The binder, a nanobody, covers a patch on a bacterial molybdenum carrier made of the end of an acidic helix and the loops beside it, where leucines and prolines lie among charged side chains. All structures and binding effects described here are computed, and none has been measured.

Target sequence: MMTKKKRSSSLTIISGGQTGVDRGALDAALELDFPCGGWCPSGRIDEDGIIPAHYPLKELPQGGYKARTIQNLNDADGTLVVYFGDLEGGTELTVFHCMKQQRPYRLINGWEIAPERAVELALDFVQRHRLQSLNVAGPRASRRPEAEAYAYTVVRGLLERLI

Starting binder: QGQLVESGGGLVQPGGSLRLSCADAGDISNIVKMAWYRQAPGKERELVAVIYSDGRIKYADFVKGRFTISRDNAKSTLYLQMNSLKPEDTAMYYCARGYFNGDFYSENYWGQGTRVTVSA

Residues are numbered sequentially along each chain, not by an antibody scheme. Every substitution is in the binder. Each variant is built on and compared with the working design, the best so far, which at first is the starting binder.

Binder F100, in CDR3, rests against target P56 and L57. If F100L goes in, is the complex more or less stable?

Prediction: Much less stable. The variant has no reliable pose. Leucine is still hydrophobic, so the size and flat face of the ring probably matter.

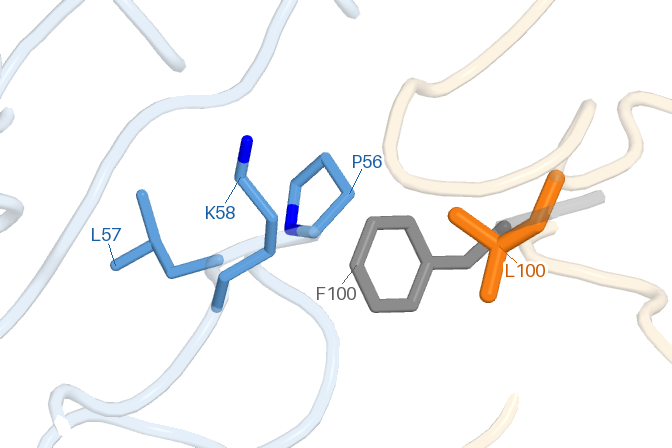
F100L beside target P56, L57 and K58, with the old side chain gray, the new one orange and target residues blue. In every panel, a dashed line is a polar contact in that particular model; the discussion ignores those that don't recur across predictions.

F100R/E107D replaces the same ring and shortens a CDR3 glutamate that grazes target R7. Does the binder bind more or less avidly?

Prediction: Far less avidly, it seems. No convincing complex emerges. Arginine may suit the nonpolar contact poorly, though the two substitutions cannot be judged separately.

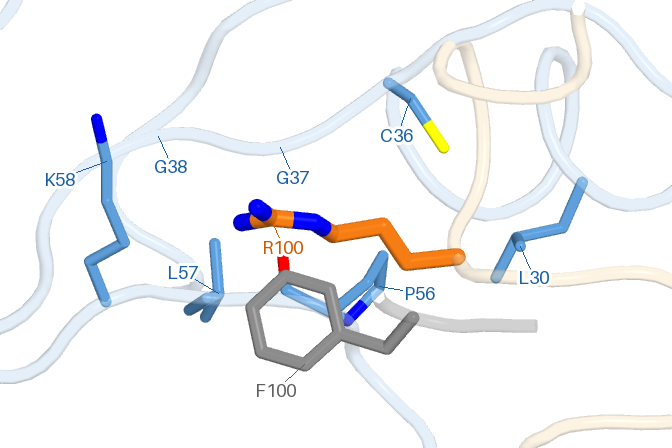
F100R laid onto the working design's pose, near target P56, L57 and K58.

In CDR3, G102 brushes target K58, while Y105 lies against target L30, D33, C36 and P56, hydrogen-bonding to D33 and pairing backbones with C36. Is G102A/Y105W a gain, a loss or neutral for binding?

Prediction: A large loss. The binder cannot be placed with confidence. Tryptophan may overfill the tyrosine's site, or alanine may restrict a loop that needs glycine's flexibility.

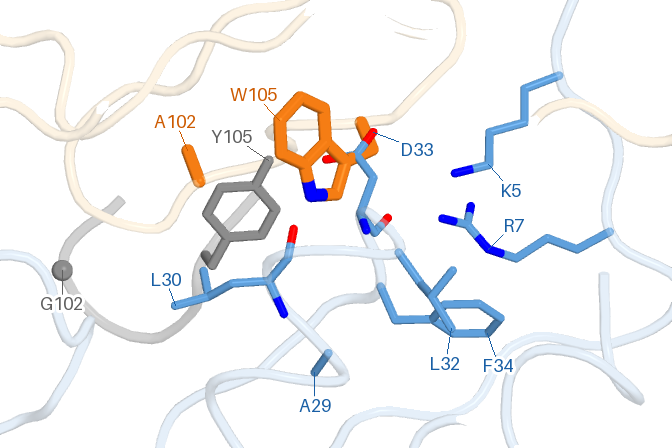
G102A/Y105W laid onto the working design's pose, near target L30, D33 and F34.

Binder Y52, in CDR2, leans on target L30 and H54. Does Y52L strengthen the binder's hold?

Prediction: No, binding gets much weaker. The pose becomes uncertain. Leucine probably cannot span those two target residues as an aromatic ring does.

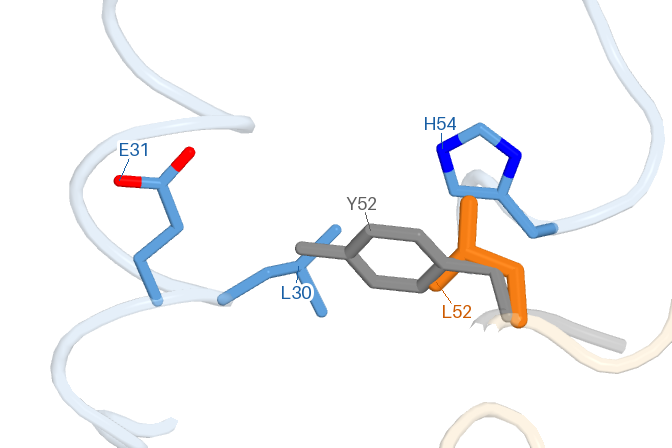
Y52L laid onto the working design's pose, near target L30, E31 and H54.

Binder K58, in CDR2, lies along target E31 and forms a salt bridge with it, and binder F100 covers target P56 and L57. Would K58F/F100W make the binder better?

Prediction: Probably not; it looks far worse. There is no dependable structure to inspect. Phenylalanine cannot keep the salt bridge and tryptophan may be too bulky, so either could be responsible.

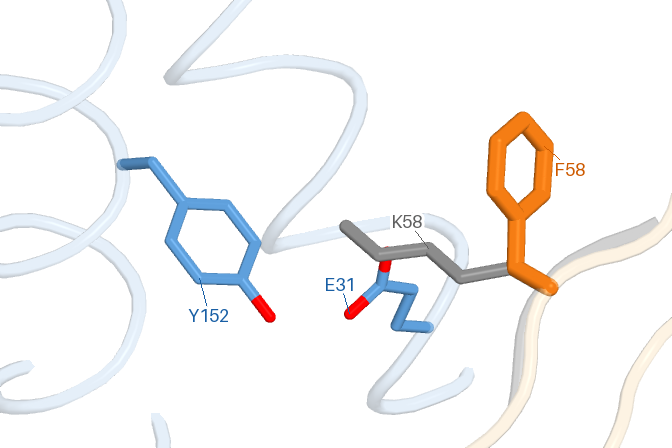
K58F laid onto the working design's pose, near target E31 and Y152.

Binder S53, in CDR2, only just reaches target H54. Is S53M positive, negative or null for affinity?

Prediction: Negative, most likely. The variant does not settle into a clear pose. Serine has little contact to lose, so the longer methionine may simply be hard to accommodate.

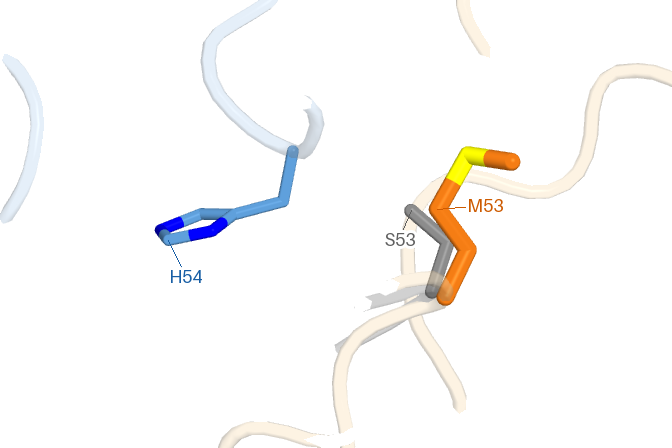
S53M beside target H54.

Binder E107 makes only glancing contact with target R7. If E107N goes in, is the complex more or less stable?

Prediction: More stable. N107 sits against target D33 and hydrogen-bonds to it, and binder F104 gains contact with target I14. A neutral amide probably suits the neighborhood of an aspartate better than another negative charge does. E107N joins the working design.

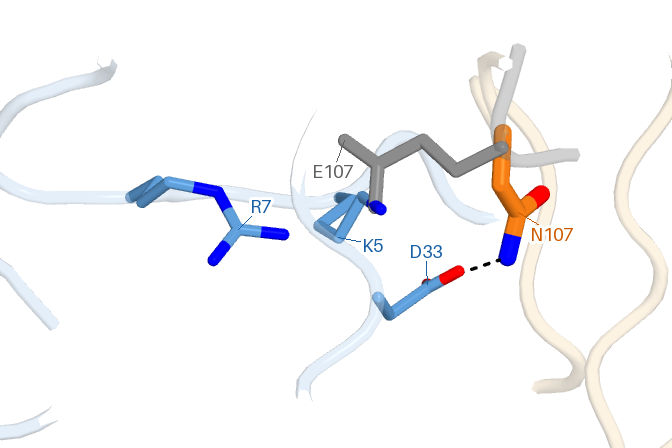
E107N beside target K5, R7 and D33.

F100Y adds a hydroxyl to the ring resting on target P56 and L57. Does the binder bind more or less avidly?

Prediction: Far less avidly, it seems. Y100 keeps both contacts and adds a hydrogen bond to the backbone of target K58. However, binder K58 loses its packing against target E31, as does binder F104 against target G37. Fitting the hydroxyl may cost more elsewhere than the new bond repays.

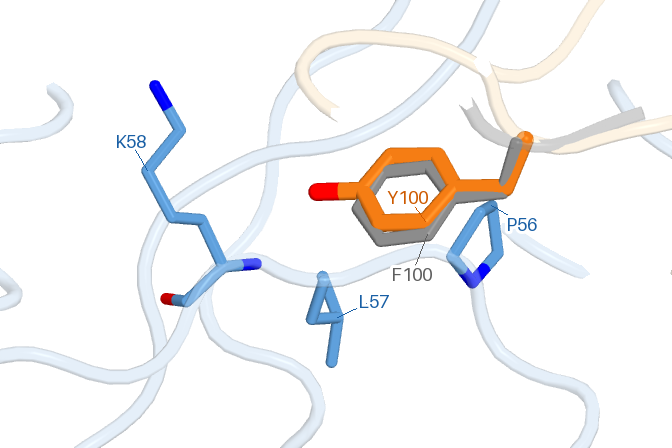
F100Y beside target P56, L57 and K58.

Binder K33, in CDR1, hydrogen-bonds to the backbone of target L30 and forms a salt bridge with target D33. Binder D103, in CDR3, forms another with target K58. Is K33G/D103S a gain, a loss or neutral for binding?

Prediction: A large loss. No trustworthy pose remains. Removing both charge pairs and the backbone bond is a plausible cause, though each substitution's share is unknown.

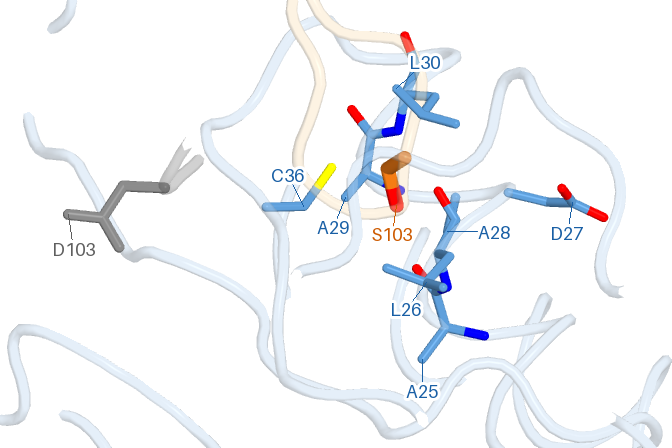
D103S laid onto the working design's pose, shown with target D27, L30 and C36.

F100V/N108D shrinks the side chain on target P56 and L57 and puts a charge on a CDR3 residue that skims target T3 and K4. Does it strengthen the binder's hold?

Prediction: No, binding gets much weaker. The binder's placement is unresolved. Valine probably covers too little surface, as leucine seems to, but N108D may also contribute.

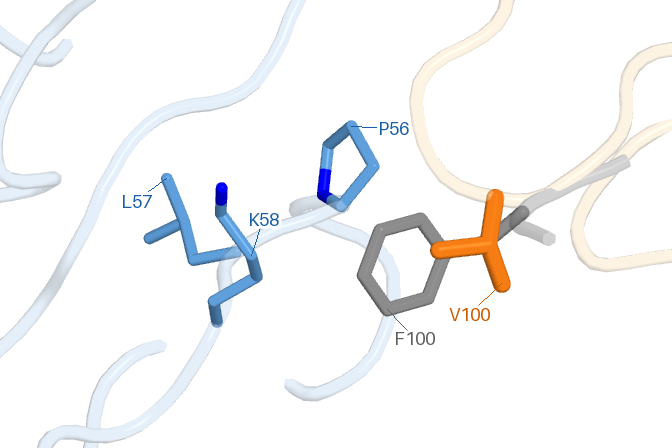
F100V laid onto the working design's pose, near target P56, L57 and K58.

Binder Y105 now nestles among target L30, D33, F34, C36 and P56, with its hydrogen bonds to D33 and C36 intact. Would Y105F make the binder better?

Prediction: Probably not; it looks far worse. Only the hydroxyl is removed, yet no reliable pose survives. This suggests that its hydrogen bond to target D33 helps anchor the loop.

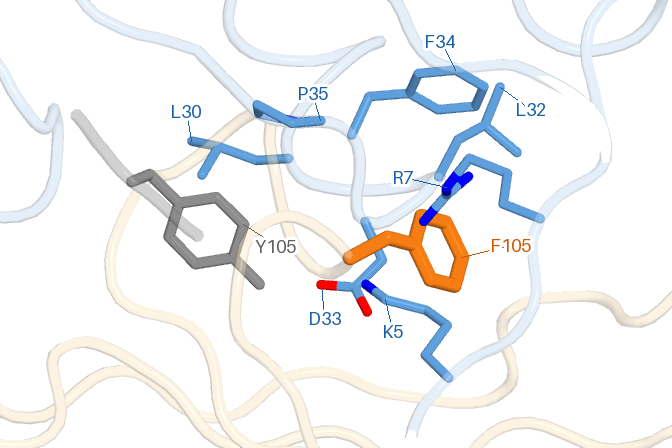
Y105F laid onto the working design's pose, near target L30, D33 and F34.

Binder F104, in CDR3, contacts target T12, I14, C36 and G37, and binder N107 hydrogen-bonds to target D33. Is F104Y/N107H positive, negative or null for affinity?

Prediction: Positive, most likely. The pose shifts, leaving Y104 just touching target C36 and H107 just touching target D33. Binder K33 loses its salt bridge, and binder Y109 leaves target M2. Meanwhile binder N108 settles against target D33 with hydrogen bonds, including through backbone. That new grip may outweigh the losses, though neither substitution alone can be credited. Both enter the working design.

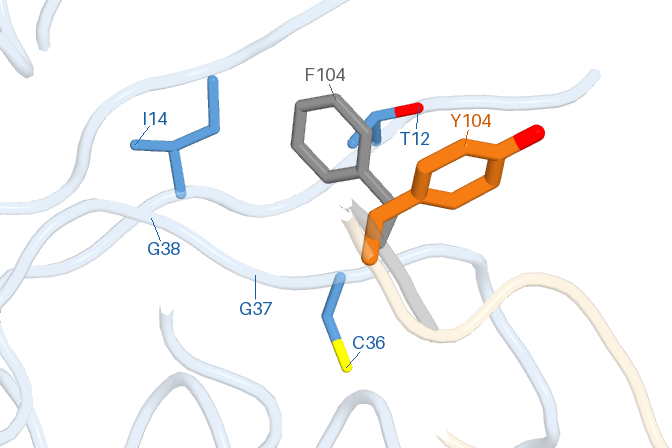
F104Y shown with target T12, I14, C36 and G37.

Y52F/F100Y removes a hydroxyl from the ring on target L30 and H54 and adds one to the ring on target P56 and L57. Is the complex more or less stable?

Prediction: Much less stable. Both rings keep their partners, Y100 hydrogen-bonds to the backbone of target L57, and binder E44 loses contact with target I163. These changes hardly explain so large a drop, although it agrees with the result for F100Y alone.

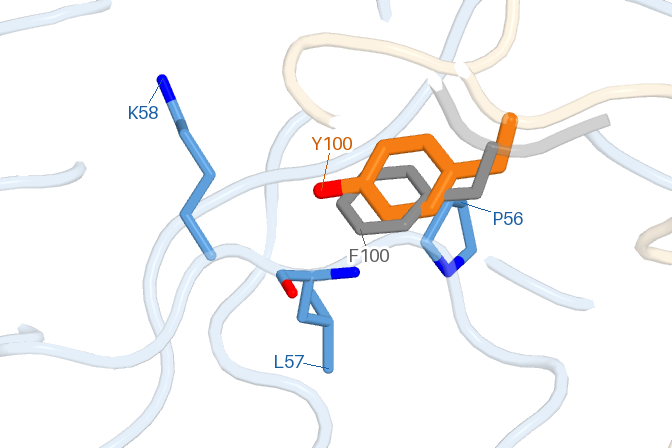
F100Y shown with target P56, L57 and K58.

Binder S53 now lightly touches target A53 and H54. After S53Y, does the binder bind more or less avidly?

Prediction: Far less avidly, it seems. Tyrosine makes fuller contact with both residues, while binder E44 parts from target I163. The contacts give no clear explanation, but methionine also fares poorly here, suggesting a preference for a small side chain.

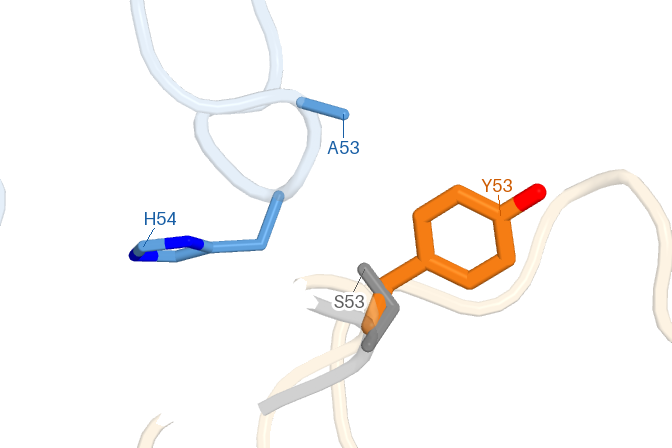
S53Y beside target A53 and H54.

Binder K33 still hydrogen-bonds to the backbone of target L30, and binder H107 grazes target D33. Is K33G/H107T a gain, a loss or neutral for binding?

Prediction: A large loss. The complex has no well-defined arrangement. Both variants containing K33G do badly, hinting that the lysine matters even without its salt bridge, but neither isolates it.

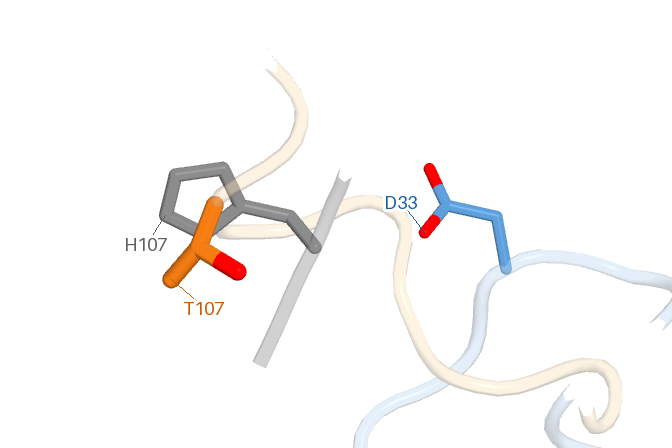
H107T laid onto the working design's pose, near target D33.

Binder F100 rests on target P56 and L57, and binder N108 hydrogen-bonds to target D33. Does F100Y/N108D strengthen the binder's hold?

Prediction: No, binding gets much weaker. No credible pose appears. An aspartate at 108 would probably repel target D33, although F100Y could account for the drop by itself.

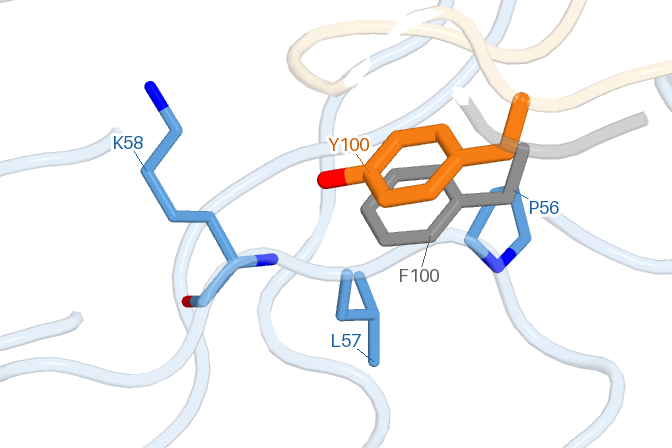
F100Y near target P56, L57 and K58.

Binder R56, in CDR2, by now only brushes target H54, while binder D103 keeps its salt bridge with target K58. Would R56L/D103V make the binder better?

Prediction: Probably, yes. L56 and V103 make only marginal contact with those same partners, and the salt bridge is gone. Elsewhere, binder D54 gains hydrogen bonds to the backbone of target A53 and H54, and binder K58 forms a salt bridge with target D27. The benefit seems indirect, perhaps a better seating of CDR2, and cannot be assigned to either substitution. Both join the working design.

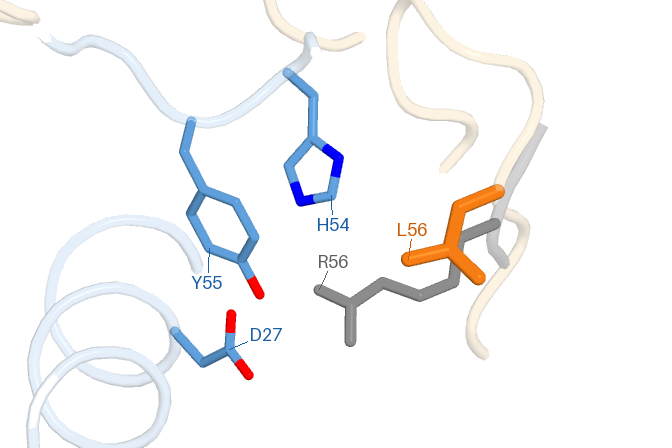
R56L shown with target D27, H54 and Y55.

Binder V32, in CDR1, skims target L30 and H54, and binder Y105 remains lodged among target L30, D33, F34, C36 and P56. Is V32N/Y105W positive, negative or null for affinity?

Prediction: Strongly negative, most likely. The binder has no assured position on the target. Tryptophan is larger than tyrosine and lacks its hydroxyl, which makes it the likelier cause, though V32N may play a part.

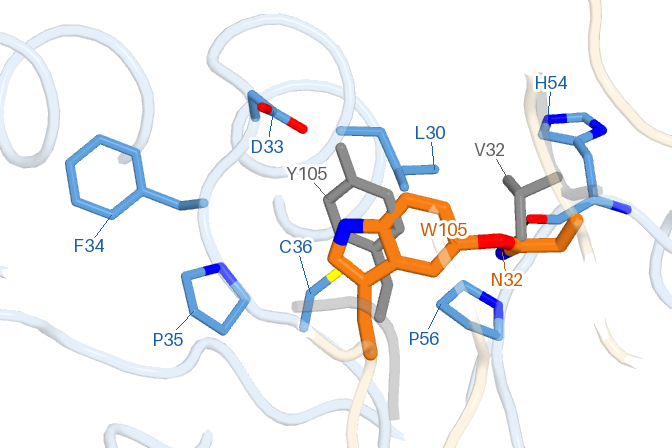
V32N/Y105W shown with target L30, D33, F34, C36, H54 and P56.

The best design overall carries R56L/D103V/F104Y/E107H relative to the start, with position 107 reaching histidine by way of asparagine. It is predicted to bind far better than the starting binder, and its interface is modelled with confidence.

Final binder: QGQLVESGGGLVQPGGSLRLSCADAGDISNIVKMAWYRQAPGKERELVAVIYSDGLIKYADFVKGRFTISRDNAKSTLYLQMNSLKPEDTAMYYCARGYFNGVYYSHNYWGQGTRVTVSA

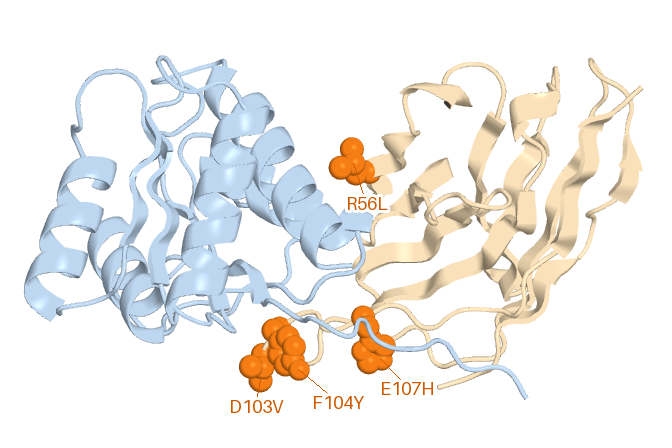
The whole final complex, with the target pale blue, the binder pale orange and the side chains that differ from the start as orange spheres.

Against this target, the predictions favor three aromatic anchors on the binder. Position 105 wants tyrosine, with its ring among target L30, F34, C36 and P56 and its hydroxyl available to target D33. Position 100 wants phenylalanine on target P56 and L57, since every variant replacing it ranks far lower. Position 52 does best with tyrosine across target L30 and H54.

Around these, the favored design places polar side chains: binder K33 at the backbone of target L30, binder D54 at target A53 and H54, binder K58 at target D27, and a neutral binder N108 at target D33. Framework Y37 and L47 meet target E31, though neither is varied. Binder positions 56, 103, 104 and 107 leave room for change, and all are best filled here by largely uncharged residues.

The predictions argue against bulk at binder position 53, acidic side chains near target D33, resizing the aromatic anchors and, less certainly, glycine at binder position 33. They also favor judging the interface as a whole, because an added hydrogen bond can accompany a worse design and a lost salt bridge a better one.